# Shaping a nanobody against YybR

A tyrosine juts from a helix of YybR, a putative bacterial helix-turn-helix transcriptional regulator, and all three binding loops (CDRs) of a starting nanobody gather around it. Every structure and outcome described here comes from computation, not measurement.

The target sequence is: MNNESIQRKSNIADTPYVYTLSILGGKWKMIILYLLYGHKVVRYNELKRLIGTITYKTLSIQLKELEKDGLVTRKEYPQVPPKVEYSLSEKGRSLIPIMGAMCIWGQEHR

The starting nanobody is: QVQLVESGGGLVQVGGSLRLSCVVSGSIFSLATVGWYRQAPGKRREMVADIYPFGSTDYAGSVKGRFTISRDNAKKTSYLQMNNVKPEDTGVYYCRLEFAGDYWGQGTQVTVSS

Co-folded model of the target and the binder:
Amino acid sequence: MNNESIQRKSNIADTPYVYTLSILGGKWKMIILYLLYGHKVVRYNELKRLIGTITYKTLSIQLKELEKDGLVTRKEYPQVPPKVEYSLSEKGRSLIPIMGAMCIWGQEHR
Amino acid sequence: QVQLVESGGGLVQVGGSLRLSCVVSGSIFSLATVGWYRQAPGKRREMVADIYPFGSTDYAGSVKGRFTISRDNAKKTSYLQMNNVKPEDTGVYYCRLEFAGDYWGQGTQVTVSS
Repeated sequence: MNNESIQRKSNIADTPYVYTLSILGGKWKMIILYLLYGHKVVRYNELKRLIGTITYKTLSIQLKELEKDGLVTRKEYPQVPPKVEYSLSEKGRSLIPIMGAMCIWGQEHR
Repeated sequence: QVQLVESGGGLVQVGGSLRLSCVVSGSIFSLATVGWYRQAPGKRREMVADIYPFGSTDYAGSVKGRFTISRDNAKKTSYLQMNNVKPEDTGVYYCRLEFAGDYWGQGTQVTVSS
């Protein structure tokens, strides 16, 4: 297989930019990541409350995807009822400068 | 532009108290983690305390129970209350802001004498 031939016909989907969008895109993921940064550790039900308009189903899906992508750490405590906490992983914390850059851009253009 | 100005350093006797302040210019203060670091002569700069945007804190083990970090978002200011100071607390104390970049103040000297 000739990689140069394939790359000349490549689409935008093979770029690092689109990869990052696939991980961070959508309405909720960057909001969740900022809340986990800003609160350090957040319980599942508190995260639902802080976002407000997100459904429990959607929140659960978003958190599972973030965990699968290595951005969020989930910790469950053995108690009744179970306590489940979320925090940023080390990889998730590497996004903090990116979140900050988004905020600065927003301040300059809104 | 983001600028950080530390103040409140000086000479303090062993067992005494001192309060450091870090005033931050810029609207991102409330969104950022504020840290206090210190550097003793001949040593690397080390973390002392962090305070997150919504108030969670972390402390180095050597200062836990003696130092308290706080923030006042309306004044864009962080405080480091240093109680029961020890000779090993001597050094230059730096304020750090982490969110839209990595910003440091110029530092304020703390000297603990017996």

Residues are numbered sequentially along each chain, not by an antibody scheme. Each candidate is made from the running best and compared with it.

## 1. F54L

In the binder's CDR2, F54 lies against the target's Y34, G38 and H39 and forms a backbone-to-backbone hydrogen bond with G38. Can leucine do the same job?

The modelled interface deteriorates. Leucine keeps G38 and H39 but misses Y34, suggesting that the ring's reach matters. The binder's S27 and T33 also lose hydrogen bonds, despite some new packing elsewhere.

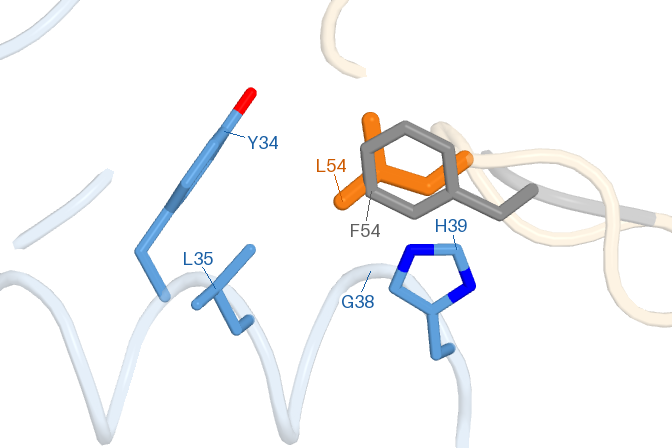
F54L beside target Y34, G38 and H39, with the old side chain gray, the new one orange and target residues blue. In every panel, a dashed line is a polar contact in that particular model; the text counts only contacts that most of the models share.

## 2. D58K

The binder's D58, also in CDR2, forms a salt bridge with the target's loop residue K40. What happens when its charge is reversed?

This candidate is a poorer predicted binder. Two positive charges now sit close together, so repulsion probably replaces attraction.

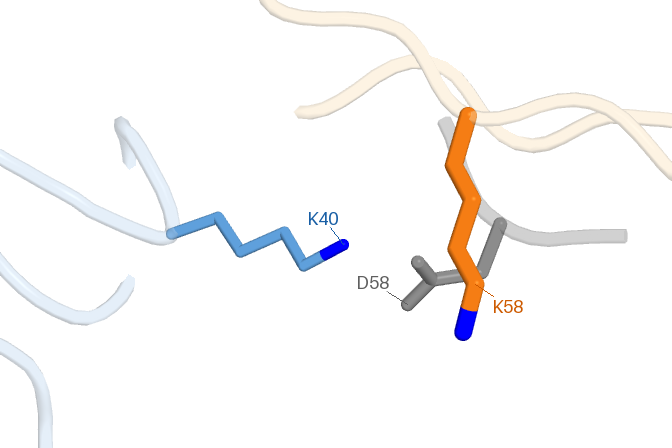
D58K and the target's K40.

## 3. L31Y+S56T

The binder's L31 in CDR1 touches target C103, while S56 in CDR2 rests against K40 and hydrogen-bonds to the backbone of H39. How does enlarging both fare?

The pair ranks higher and becomes the running best. Both positions keep their contacts, Y31 adds a backbone hydrogen bond to target Y34, and binder I28 meets target I104. The fit may be snugger, but neither substitution can be credited alone.

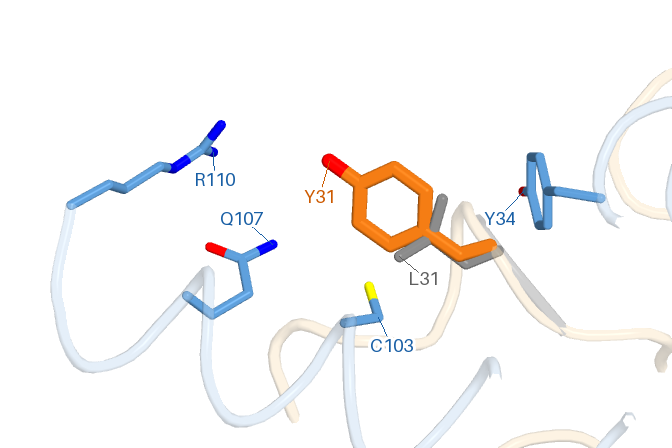
L31Y with target Y34, C103, Q107 and R110.

## 4. F54G

Binder F54 still spans target Y34, G38 and H39. Is its backbone bond to G38 enough without a side chain?

The result is a predicted loss. Glycine retains the bond but gives up all the packing, which implies that the ring contributes in its own right.

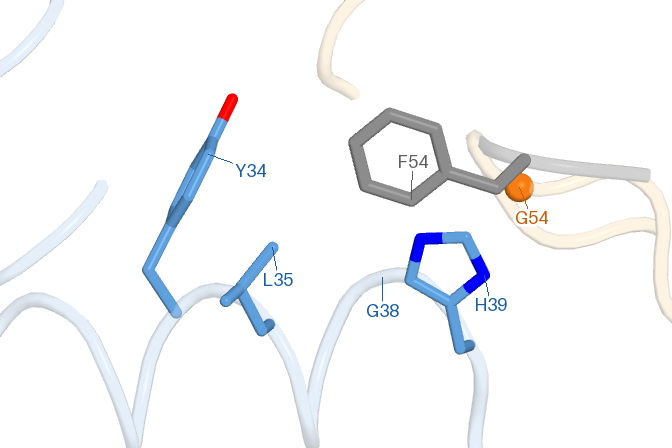
F54G near target Y34, G38 and H39.

## 5. A100V

In CDR3, the binder's A100 sits against G100 and I104 on a target helix. What does a bulkier, branched valine do here?

It ranks lower. Valine touches the same residues, while neighbouring binder F99 loses contact with target Y34. The extra bulk may nudge the loop out of place.

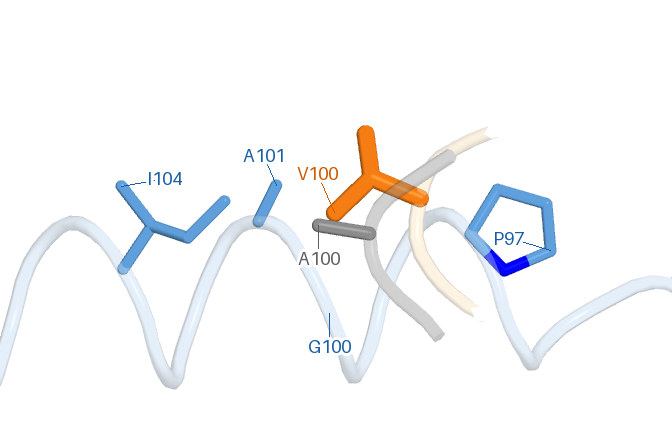
A100V facing target G100 and I104.

## 6. E98Y

The binder's E98 in CDR3 engages the target only through a backbone hydrogen bond to Y37. How does an aromatic ring compare with this acid?

The modelled interface improves, and E98Y is carried forward. Tyrosine keeps the bond and lies against target I96 and P97, while binder F99 also reaches I96. The ring probably covers a nonpolar patch that suits glutamate poorly.

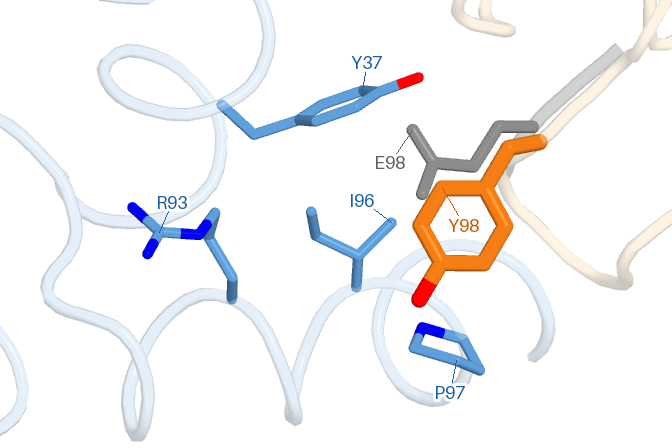
E98Y among target Y37, R93, I96 and P97.

## 7. A100S

Binder A100 remains against target G100 and I104. What if it acquires a hydroxyl group?

Serine is predicted to be tolerated, ranking about level, so alanine stays. The contacts are unchanged. Taken with valine, this suggests that size matters more here than polarity.

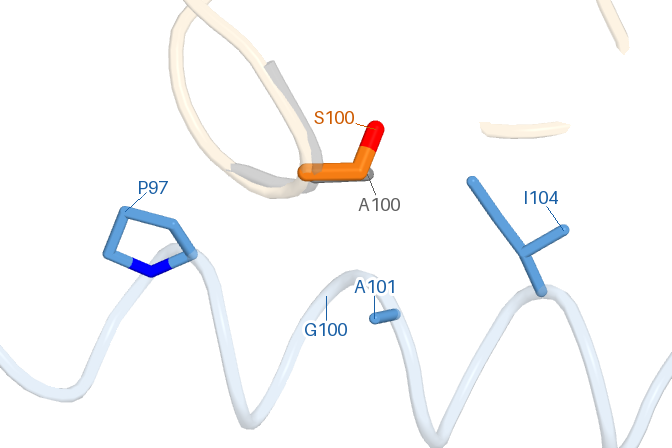
A100S next to target G100 and I104.

## 8. Y98F+F99W

Binder Y98 covers target I96 and P97, and F99 nestles among Y34, Y37, I96, M99, G100 and C103. What follows when the first loses its hydroxyl and the second grows?

The predicted loss is large. Both new rings keep the same partners, so the contacts do not explain it. Tryptophan may crowd the pocket, but the lost hydroxyl could also matter.

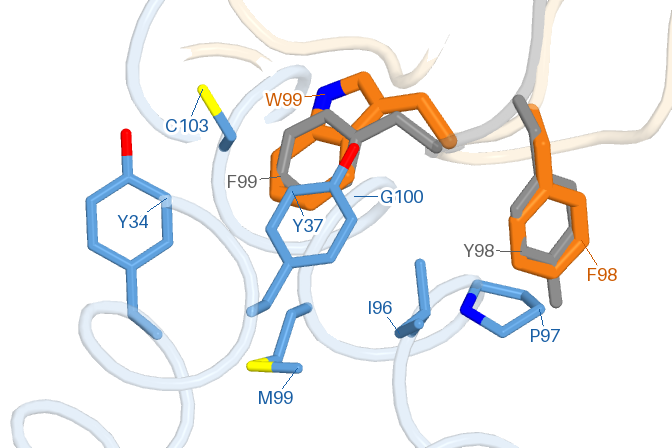
Y98F+F99W with target Y34, Y37, I96, P97, M99, G100 and C103.

## 9. F54G

The running best now carries Y98, and its F54 still touches target Y34, G38 and H39. How does glycine fare in this setting?

Again it is a poorer predicted binder. Only the backbone bond to G38 survives, and the added CDR3 packing apparently does not make the ring dispensable.

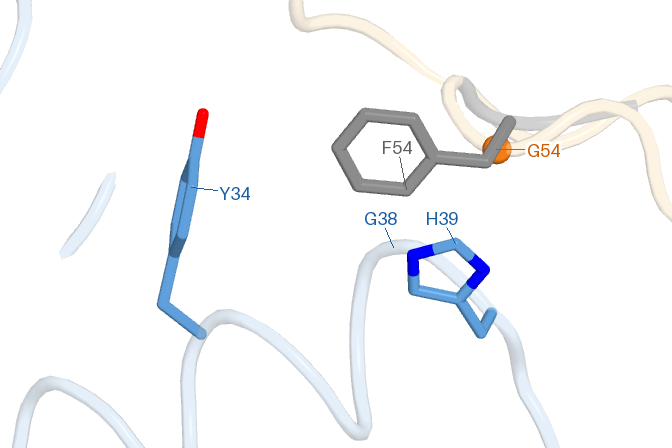
F54G alongside target Y34, G38 and H39.

## 10. Y52Q

The binder's Y52 in CDR2 leans on target K40. Does a flexible, polar glutamine suit that lysine?

The candidate ranks lower, although glutamine still touches K40 and binder D50 gains a salt bridge to it. A flat ring may support the lysine's long side chain better.

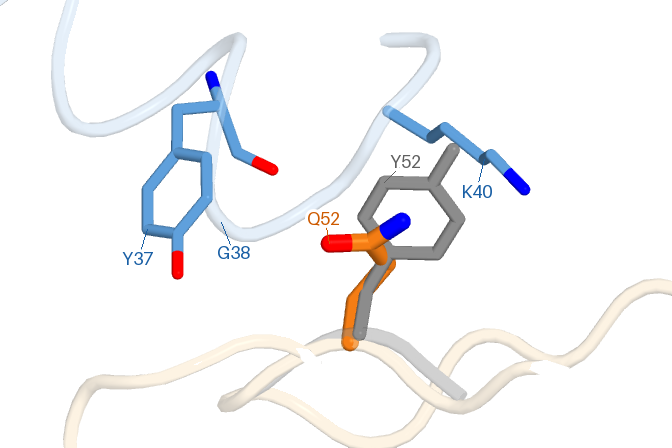
Y52Q with target Y37, G38 and K40.

## 11. F99L

Binder F99 occupies the pocket lined by target Y34, Y37, I96, M99, G100 and C103. Can a smaller hydrophobic residue stand in?

Leucine is predicted to be severely damaging. It loses Y34, I96 and M99, probably leaving the pocket underfilled. Binder Y31 shifts its backbone bond, by now with Y37, to Y34 and gains hydrogen bonds to Q107 and R110, without making up the difference.

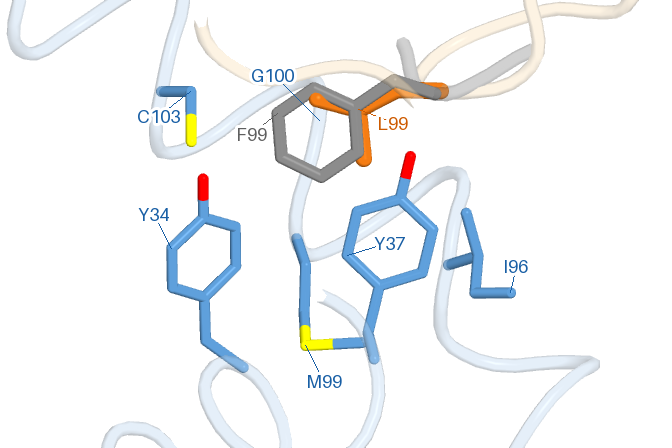
F99L amid target Y34, Y37, I96, M99, G100 and C103.

## 12. F99M

What about methionine, longer and more flexible than leucine, in the pocket that binder F99 fills between the target's helices?

The modelled interface deteriorates, though less sharply than with leucine. Methionine reaches every former partner except C103, and binder A100 loses target I104. Its length seems to replace only part of what the ring provides.

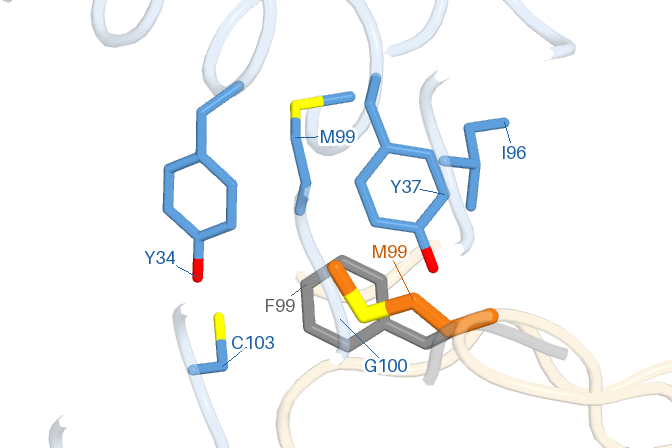
F99M surrounded by target Y34, Y37, I96, M99, G100 and C103.

## 13. Y52W

Binder Y52 has target K40 as its only partner. What does a broader ring do?

Tryptophan gives a predicted loss. It keeps K40 and adds Y37, so the contacts offer no clear explanation. With glutamine also ranking lower, tyrosine's particular shape may be what fits.

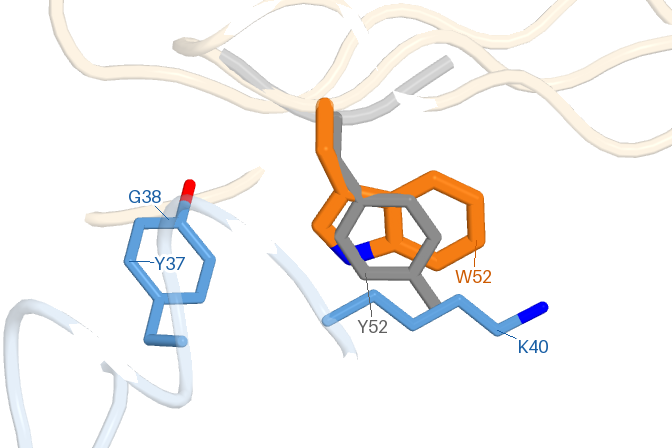
Y52W beside target Y37, G38 and K40.

## 14. F54H+D58E

Binder F54 lies across target Y34, G38 and H39, and D58 pairs with K40. How do a smaller, polar ring and a longer acid perform together?

They rank lower. Glutamate keeps the salt bridge and adds packing with K40, while histidine misses Y34, as leucine and glycine did. That missing contact is a plausible cause, but the two substitutions cannot be separated.

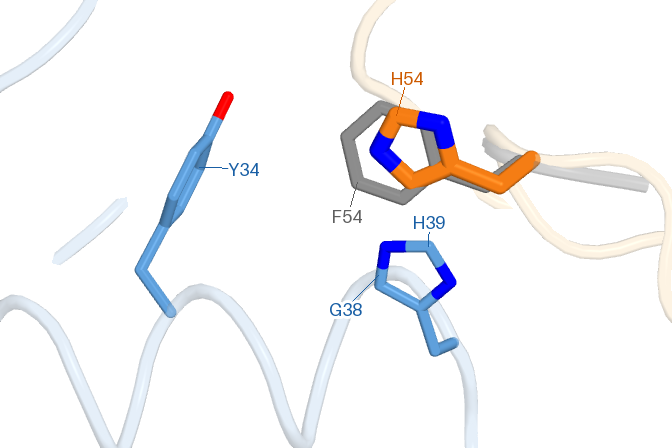
F54H near target Y34, G38 and H39.

## 15. A32W

The binder's A32 in CDR1 only grazes target Y37. What does a much larger side chain make of this position?

The substitution is predicted to be damaging. Tryptophan merely brushes Y37 and I104, and binder I28 loses its contact with I104. The bulk likely disturbs the loop while burying little surface.

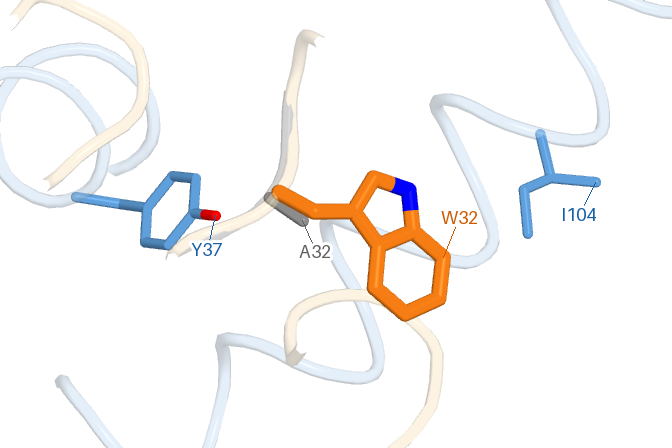
A32W with target Y37 and I104.

## 16. T33I

Binder T33 in CDR1 makes two hydrogen bonds with target Y37, one involving backbone. What happens when nonpolar isoleucine takes its place?

This is a better predicted binder, and it becomes the running best. Isoleucine keeps the backbone bond and trades the other for packing against Y37, while binder Y98 loses its own bond to that residue. Nonpolar contact with the tyrosine seems to outweigh the lost bonds.

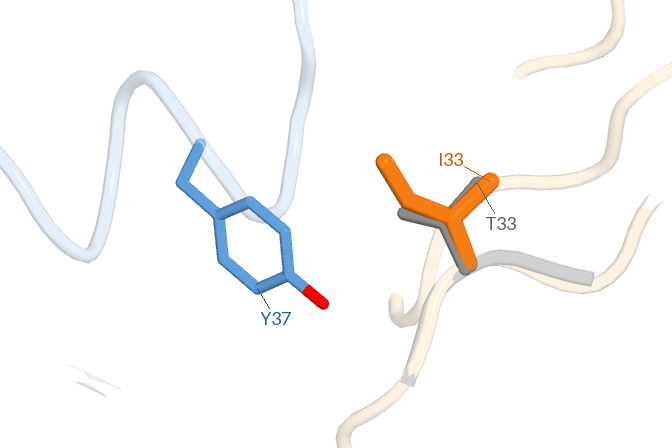
T33I and the target's Y37.

## What this target wants

The best design overall carries L31Y+S56T+E98Y+T33I. It ranks far higher than the start, and its interface is predicted with confidence.

Its sequence is: QVQLVESGGGLVQVGGSLRLSCVVSGSIFSYAIVGWYRQAPGKRREMVADIYPFGTTDYAGSVKGRFTISRDNAKKTSYLQMNNVKPEDTGVYYCRLYFAGDYWGQGTQVTVSS

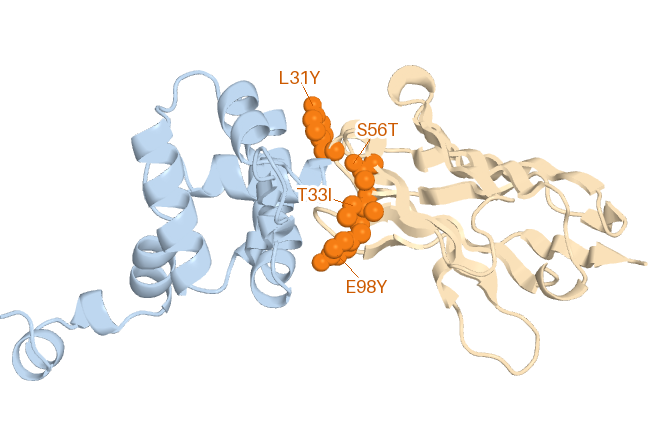
The final complex, with the target pale blue, the binder pale orange and side chains that differ from the start as orange spheres.

The predictions favor close nonpolar packing on the target's helices. Binder position 99 is the most sensitive one tested, preferring phenylalanine in the pocket around target Y34, Y37, I96, M99, G100 and C103. Tyrosine at binder position 98 covers target I96 and P97, isoleucine at 33 meets Y37, and phenylalanine at 54 reaches Y34 while its backbone bonds to G38.

Around target K40, the models favor tyrosine at binder position 52 and aspartate at 58. Binder Y31 and T56 are supported only as a pair, and position 100 does best with a small residue such as alanine or serine.

The predictions argue against shrinking the binder's rings at 54 or 99, adding bulk at 32, 52 or 100, and placing a positive charge beside target K40. Extra contacts alone are no guarantee of a predicted gain.